Designing a minibinder against a bacterial 4a-hydroxytetrahydrobiopterin dehydratase

This site on a bacterial 4a-hydroxytetrahydrobiopterin dehydratase posed a mixed chemical problem. A helix displayed greasy side chains among polar and charged ones, while the strand beside it offered backbone groups for hydrogen bonding. A 71-residue minibinder had to accommodate both surfaces.

Target sequence: MWKEENNALERTYEFKTFVAAIAFMVNAAMYIDQMNHHPEWMNVYNKVIVKLQSHDAGNTVTEKDRELAKVLDKVYEEVMAK

Starting binder sequence: MTMKELIDLVEKKSKKLEDLDEDYKEAAIKLLYKLKDRLKYFHVESVSEEELEEIVVAAIEAIKKFRKENQ

The predicted pose of the binder on its target:
């Protein structure tokens, strides 16, 4: 569930294992490169903490951020279905 | 750490990775290298041999899926 606070979209994804969290990040990274829109994110154990914001738009949420949020949610669902 | 150093460390950690397709293994390790500063617990010395193998295999599967979708 994404939360919009302080001009950013924030979500923490939780996985069953560390390996699943890494699988999420490697799957997502290829779409991020294709979109050329990079999140502020970090893996911590079985979690991936994500913050989406467009610095070139004065540190606000843009449609690129909302598009990336949808991509990340889709990748998450695919990883968790396995 | 350099890309070559990461490849060397991964291969020293698990002999089972020697059986993987070399092109996909290299691509998978490059992808992990791009993410390295975002992975708080990914220290090659600390990750178990089984976890490392699973991570590399998962990366290979992700690459294969992405390439198929973009053919």
């Amino acid at each position: 569930m994404w939360k919009e606070e302080n001009n950013a979209l924030e979500r923490t994804y939780e996985f069953k294992t560390f390996v699943a969290a890494i699988a999420f990040m490697v799957n997502a990274a290829m779409y991020i490169d294709q979109m050329n829109h990079h999140p502020e994110w970090m893996n911590v154990y079985n979690k991936v903490i994500v913050k989406l914001q467009s610095h070139d738009a004065g540190n606000t949420v843009t449609e690129k951020d909302r598009e990336l949020a949808k991509v990340l949610d889709k990748v998450y669902e695919e990883v968790m279905a396995k | 750490m350099t890309m070559k150093e990461l490849i060397d460390l991964v291969e020293k950690k698990s002999k089972k990775l020697e059986d993987l397709d070399e092109d996909y293994k290299e691509a998978a390790i490059k992808l992990l290298y791009k993410l390295k500063d975002r992975l708080k617990y990914f220290h090659v010395e600390s990750v178990s041999e089984e976890e490392l193998e699973e991570i590399v295999v998962a990366a290979i599967e992700a690459i294969k899926k992405f390439r198929k979708e973009n053919q």

Every structure and every effect on binding described here was computed, and none was measured.

In the starting model, Leu31 and Leu35 of the binder's third helix lay against the target helix, as did much of its fourth helix. Between those binder helices, a loop and a short strand ran alongside the target strand. This design was the first running best.

The first design changed binder Tyr41 to His, Phe42 to Glu and Glu69 to Ile. My read of the prediction was that they probably made no real difference. On the binder strand, position 41 let go of target Val44 and Tyr45, and position 42 left target Phe18. Ile69 only grazed target Tyr31, where the glutamate had made a hydrogen bond. Binder His43 took over the contacts with target Val44 and Tyr45, which may have compensated. The substitutions were not kept.

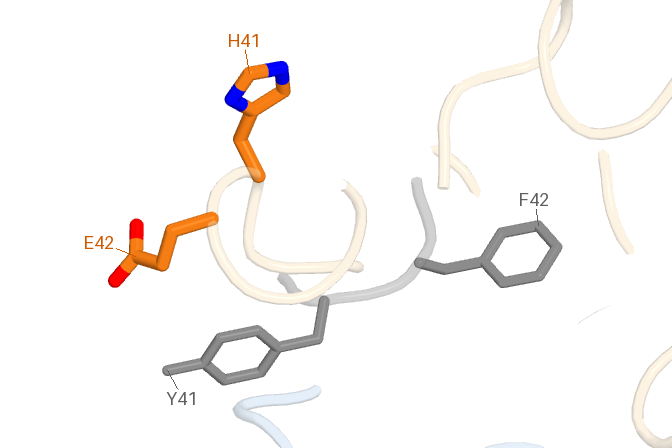
Binder Tyr41 to His and Phe42 to Glu, with the old binder overlaid on the new pose, old side chains gray and new ones orange; target residues, blue in other close-ups, are too distant to appear. Each close-up shows one of several predicted models, with close polar atoms joined by dashes; the discussion ignores those that don't recur across predictions.

The next design changed binder Lys40 to Thr, Tyr41 to Phe and Ile63 to Ser. In short, its predicted binding was far worse. The backbone hydrogen bond at position 40 moved from target Asn43 to Trp41, and Phe41 bonded to Asn43 instead. Binder Arg38 lost its hold on that strand, and binder Leu39 left target Ile22. Position 63 stayed marginal, so the rearranged pairing and lost packing seemed the likelier causes.

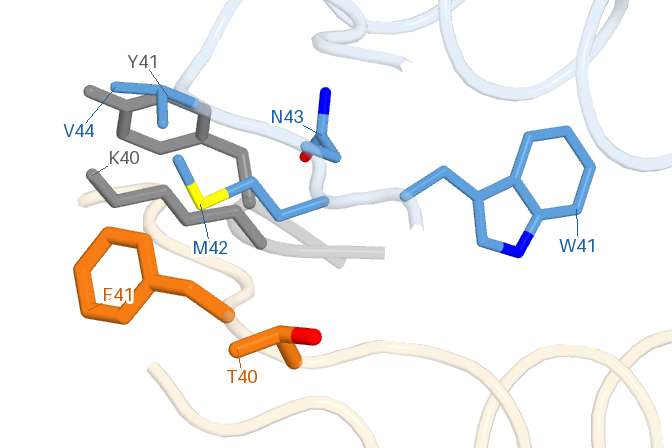
Binder Tyr41 to Phe and Lys40 to Thr, overlaid on the new pose beside target Trp41, Met42, Asn43 and Val44.

With binder Arg38 to Met, Val47 to Tyr and Asn70 to His, the design was expected to bind far less tightly than the running best. Arg38 had touched target Trp41 and bonded to the Asn43 backbone, whereas Met38 settled among target Ala29, Ile32, His38 and Trp41. Binder Leu39 left target Ile22 and Asn43, and binder Leu35 left target Val26. Positions 47 and 70 kept their partners. The new packing may have come at the neighbouring leucines' expense.

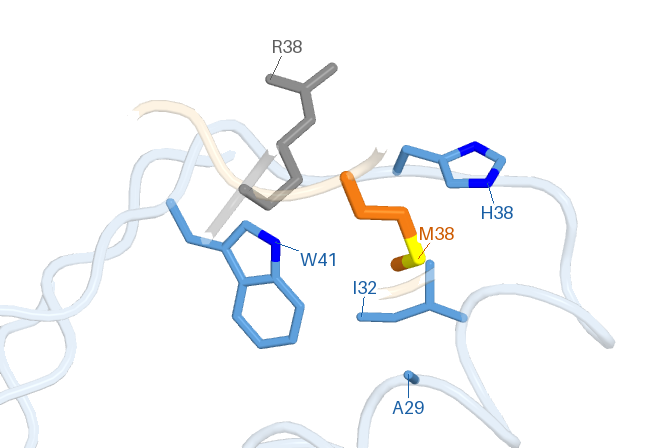
Binder Arg38 to Met, overlaid on the new pose among target Ala29, Ile32, His38 and Trp41.

Binder Lys40 to Asn and Ala59 to Thr came next, and against the running best, predicted binding was about the same. Position 40 traded its backbone hydrogen bond with target Asn43 for contact with Met42, while Thr59 rested on target Val26 as alanine had. The starting design remained the running best.

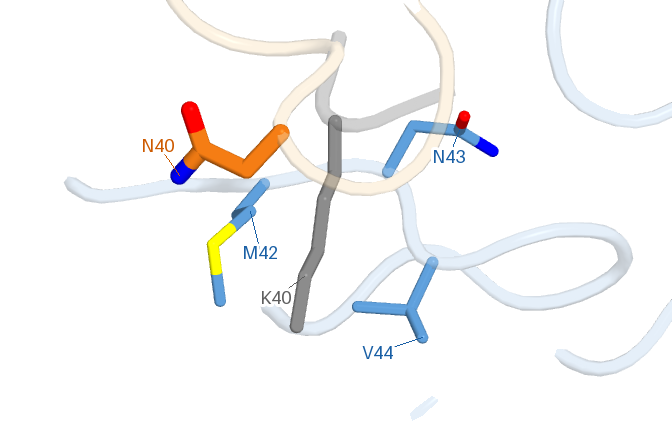
Binder Lys40 to Asn beside target Met42, Asn43 and Val44.

After binder Phe42 to Leu, Ala62 to Leu and Phe66 to Met, modelled affinity appeared far lower. The variant could not be placed reliably, so its contacts were unknown. The original residues had met target Phe18 at one end of the helix and Asn27, Met30, Tyr31 and Gln34 toward the other. Removing aromatic rings at both ends was one plausible cause.

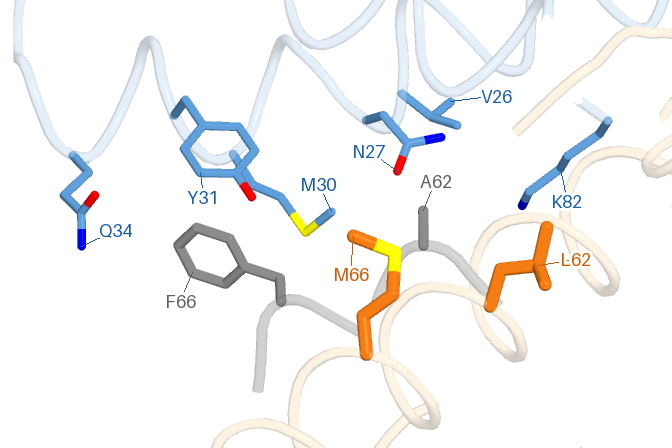
Binder Phe66 to Met and Ala62 to Leu, laid onto the earlier pose near target Val26, Asn27, Met30, Tyr31 and Gln34.

For binder Leu31 to Phe with Phe66 to Ile, I read the prediction as a probable large loss of affinity. Leu31 had covered target Val26 and Met30, and Phe66 had reached that same methionine from the fourth helix. The pair may have spoiled the fit around Met30, but no trustworthy pose emerged to confirm it.

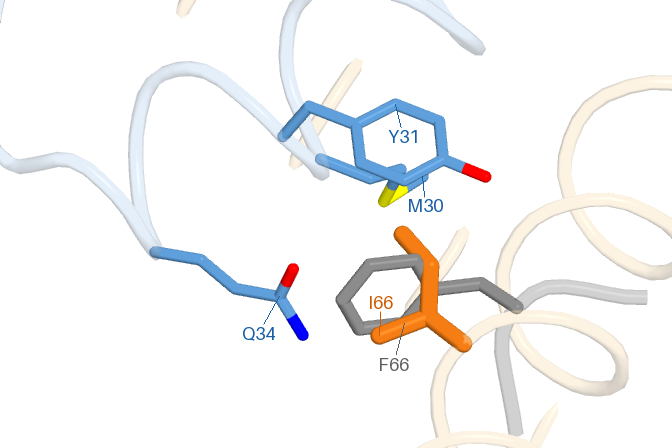
Binder Phe66 to Ile with target Met30, Tyr31 and Gln34.

Binder Glu51 to Ser with Ala59 to Phe could be summed up as far worse in predicted binding. Glu51 had leaned on target Val19, and Ala59 on target Val26. The variant's placement was uncertain, though a ring in place of a methyl group could have held the helices apart.

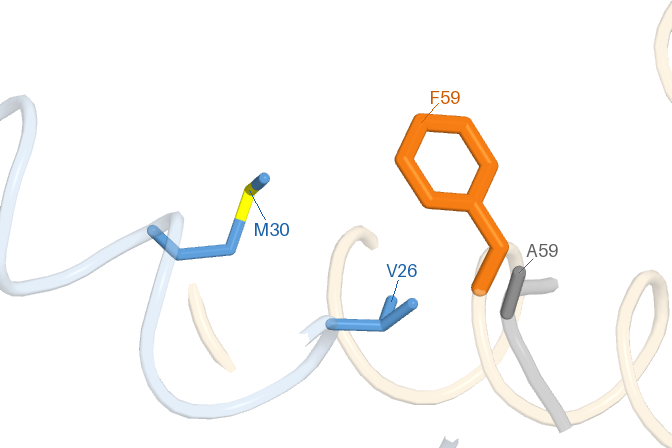
Binder Ala59 to Phe with target Val26 and Met30.

A design carrying binder Leu31 to Phe, Ile55 to Met and Phe66 to His was expected to bind less tightly than the running best. Phe31 kept target Met30 but exchanged Val26 for Ala29, and the smaller, more polar His66 no longer reached target Tyr31. Met55 preserved the contacts with target Phe18, Val19 and Ile22, which pointed tentatively to the other two substitutions.

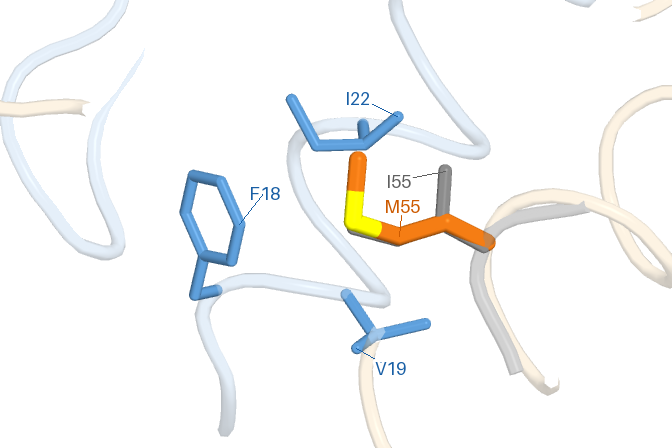
Binder Ile55 to Met with target Phe18, Val19 and Ile22.

Then came binder Glu11 to Leu, His43 to Glu and Lys68 to Ala. Set against the running best, this variant was predicted to bind far more tightly. His43 had lacked a steady partner, but Glu43 made backbone hydrogen bonds with target Asn43 and Tyr45 and lay against target Val44. Binder Arg38 left the target strand for a salt bridge with Asp33, and binder Leu6 reached target Phe18. Binder Leu39 lost target Ile22, so that contact was evidently dispensable here.

Positions 11 and 68 had no lasting target contact before or after, making extended strand pairing the likeliest explanation. Because the new bonds used the backbone, glutamate may have helped indirectly, by changing how the strand sat. All three substitutions were carried forward.

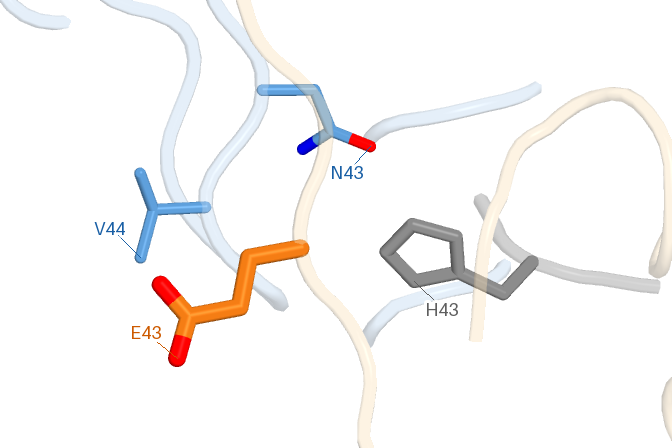
Binder His43 to Glu, overlaid on the new pose beside target Asn43 and Val44.

With binder Lys65 to Val and Phe66 to Val, computed affinity seemed far below that of the new running best. Lys65 had formed a salt bridge with target Glu78 and a hydrogen bond to Tyr31, neither of which a valine side chain could supply. Val66 still touched target Met30 and Tyr31 but fell short of Gln34. Shortening both residues probably loosened this end of the helix.

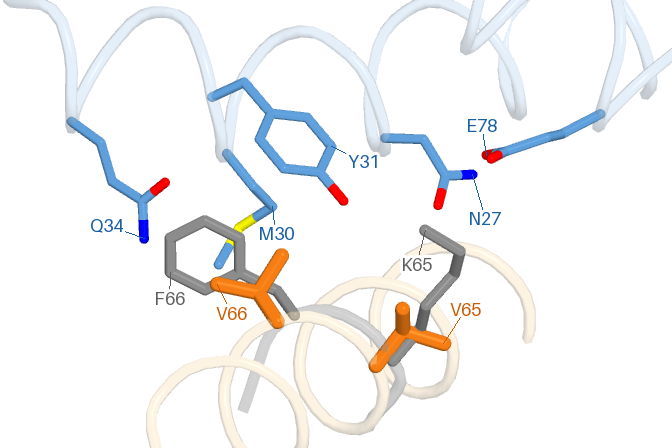
Binder Phe66 to Val and Lys65 to Val with target Asn27, Met30, Tyr31, Gln34 and Glu78.

My read on binder Arg38 to Ser with Ala59 to Thr was a probable gain in predicted affinity. Arginine's salt bridge with target Asp33 and contact with target His38 gave way to a hydrogen bond from serine to target Trp41. Position 59 only brushed target Val26, before and after. A compact polar group may have suited the space beside Trp41, although serine was never tested alone. Both substitutions entered the running best.

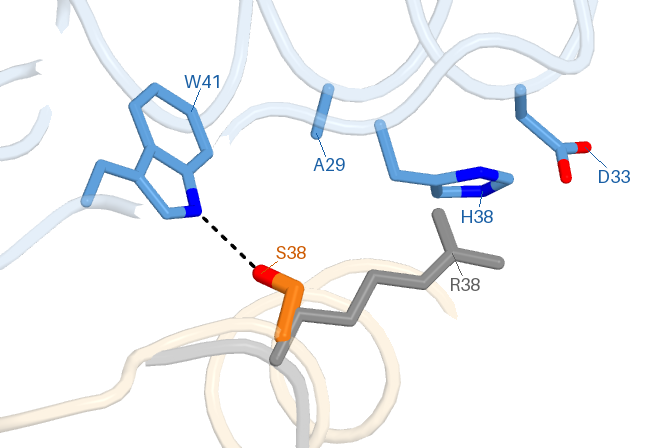
Binder Arg38 to Ser with target Ala29, Asp33, His38 and Trp41.

For binder Leu6 to Arg and Ala62 to Met, the short verdict on predicted binding was much worse. Arg6 gave up leucine's nonpolar contact with target Phe18, and Met62 kept target Asn27 but lost Val26. Binder Leu39 also left target Trp41 and Met42. Either the new charge or the extra bulk between the helices could have been responsible.

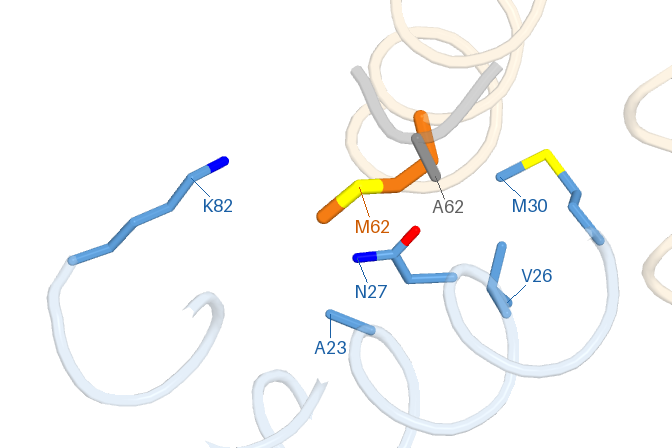
Binder Ala62 to Met with target Ala23, Val26, Asn27, Met30 and Lys82.

Changing binder Tyr41 to Lys and Phe42 to Gln was expected to weaken binding greatly. In the running best, Tyr41 lay over target Met42 and Val44 and bonded to the Asn43 backbone, while Phe42 touched target Phe18 and Asn43. Neither flexible, polar replacement held a steady contact. Replacing both residues had been tolerated in the starting design, so they may have mattered more once the strands were more fully paired.

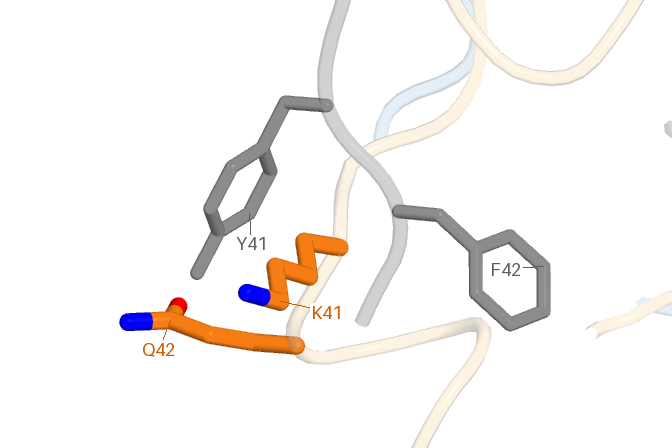
Binder Tyr41 to Lys and Phe42 to Gln, overlaid on the new pose, with no target residue near enough to draw.

Next, a design with binder Leu31 to Phe and Ala62 to Gln was compared with the running best, and it was modelled as binding far more weakly. Phe31 again shifted from target Val26 to Ala29 while keeping Met30. Gln62 gained a hydrogen bond to target Asn27 and contact with Ala23, but it too left Val26. The new polar bond apparently could not make up for the lost nonpolar packing around that valine.

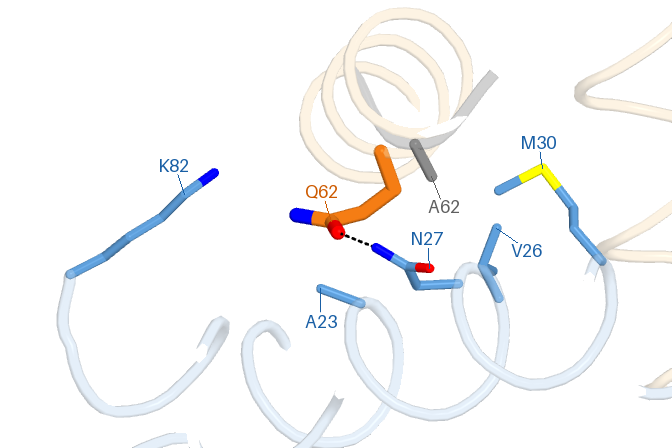
Binder Ala62 to Gln with target Ala23, Val26, Asn27, Met30 and Lys82.

With binder Tyr41 to His and Ala62 to Leu, predicted affinity was seemingly much lower. His41 turned to target Phe18 and Tyr45, abandoning tyrosine's backbone bond with Asn43. Leu62, like methionine and glutamine before it, retained target Asn27 but not Val26. Both the strand pairing and the helix packing appeared disturbed.

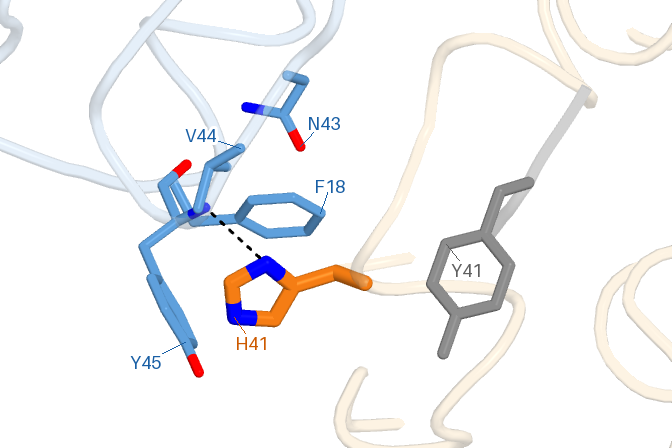
Binder Tyr41 to His, overlaid on the new pose beside target Phe18, Asn43, Val44 and Tyr45.

I read binder Leu39 to Met, Lys40 to Asn and Tyr41 to Phe as a probable loss in computed affinity. Met39 kept target Met25 but left Trp41 and Met42. The uncharged Asn40 preserved the backbone pairing with target Trp41 but lacked lysine's salt bridge to Glu40. Binder Glu43 also slipped off target Val44. Phe41 reproduced tyrosine's contacts, making the two loop substitutions the likelier causes.

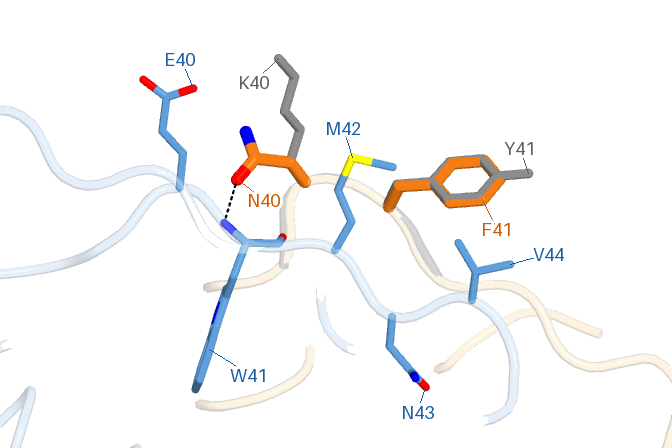
Binder Tyr41 to Phe and Lys40 to Asn with target Glu40, Trp41, Met42, Asn43 and Val44.

Binder Lys34 to Ala with Glu54 to Ser was, in brief, far worse for predicted binding. Alanine removed the third helix's salt bridge with target Asp33 and found no other partner, while Ser54 stayed against target Val19. Binder Leu6 also left target Phe18, and binder Leu39 left target Trp41. The missing charge pair was the most direct explanation, though it was not tested separately.

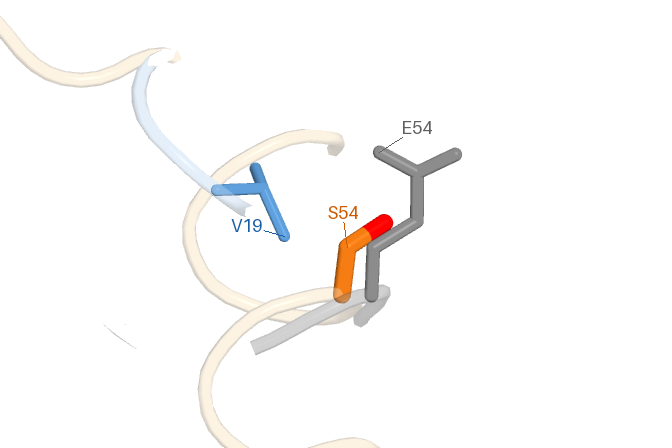
Binder Glu54 to Ser with target Val19.

The design with binder Leu35 to Met, Tyr41 to Arg and Phe66 to Tyr was expected to bind much less tightly than the running best. Met35 kept target Met25 but exchanged Trp41 for Val26, and Arg41 left the target strand for Phe18. Tyr66 still covered target Met30 and Tyr31 and made a hydrogen bond to Gln34, although binder Leu31 lost Met30. The broken pairing at position 41 plausibly contributed.

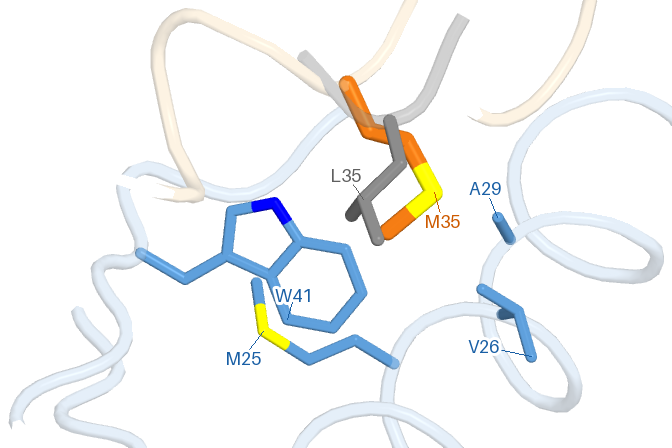
Binder Leu35 to Met with target Met25, Val26, Ala29 and Trp41.

Binder Ile55 to Trp, Ala58 to Ile and Thr59 to Met followed, and against the running best, modelled binding was far weaker. Positions 55 and 58 stayed on target Ile22 and Ala23, respectively, and position 59 still only skimmed Val26, so the local contacts did not explain the result. Farther away, binder Leu6 lost target Phe18, binder Glu43 lost target Val44, and binder Val44 lost target Tyr45. The added bulk on the fourth helix may have shifted the whole binder.

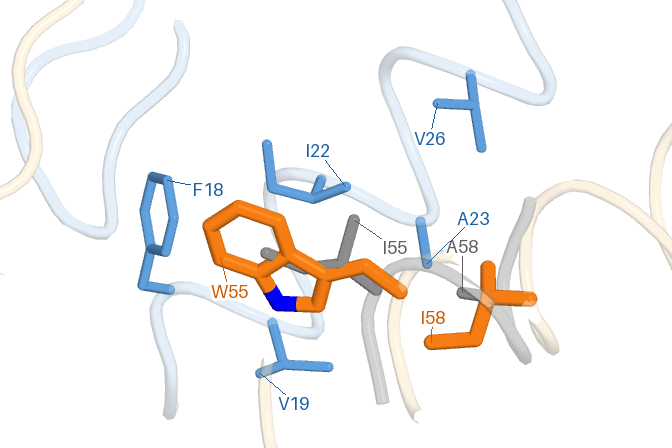
Binder Ile55 to Trp and Ala58 to Ile with target Phe18, Val19, Ile22, Ala23 and Val26.

The best design overall carried Glu11 to Leu, Arg38 to Ser, His43 to Glu, Ala59 to Thr and Lys68 to Ala. It was predicted to bind far better than the starting design, and its interface was modelled with confidence.

Final binder sequence: MTMKELIDLVLKKSKKLEDLDEDYKEAAIKLLYKLKDSLKYFEVESVSEEELEEIVVATIEAIKKFRAENQ

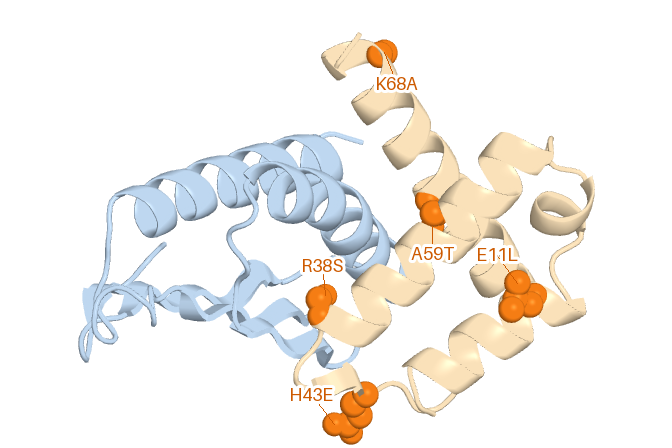
The whole final complex, with the target pale blue, the binder pale orange and the side chains that differ from the start as orange spheres.

Along the target strand, the predictions favored extended backbone pairing through binder Lys40, Tyr41 and Glu43. In that arrangement they preferred Tyr41 over target Met42 and Val44, where phenylalanine made the same contacts, and Phe42 and Leu6 against target Phe18. Around target Trp41 they favored leucines at binder positions 35 and 39 and a small hydrogen-bonding residue at 38. Along the target helix, they favored Leu31 and a small Ala62 against target Val26, with Phe66 spanning target Met30, Tyr31 and Gln34. Binder lysines at 34, 40 and 65 supplied salt bridges to target Asp33, Glu40 and Glu78, respectively.

The predictions went against designs that enlarged binder position 31 or 62, crowded positions 55, 58 and 59, or replaced Phe66. Once the strand pairing had been extended, they also went against histidine, lysine or arginine at 41 and against removing those lysine salt bridges. Every design combined substitutions, so these preferences remained inferences, best supported where they recurred, at binder positions 31, 41, 62 and 66.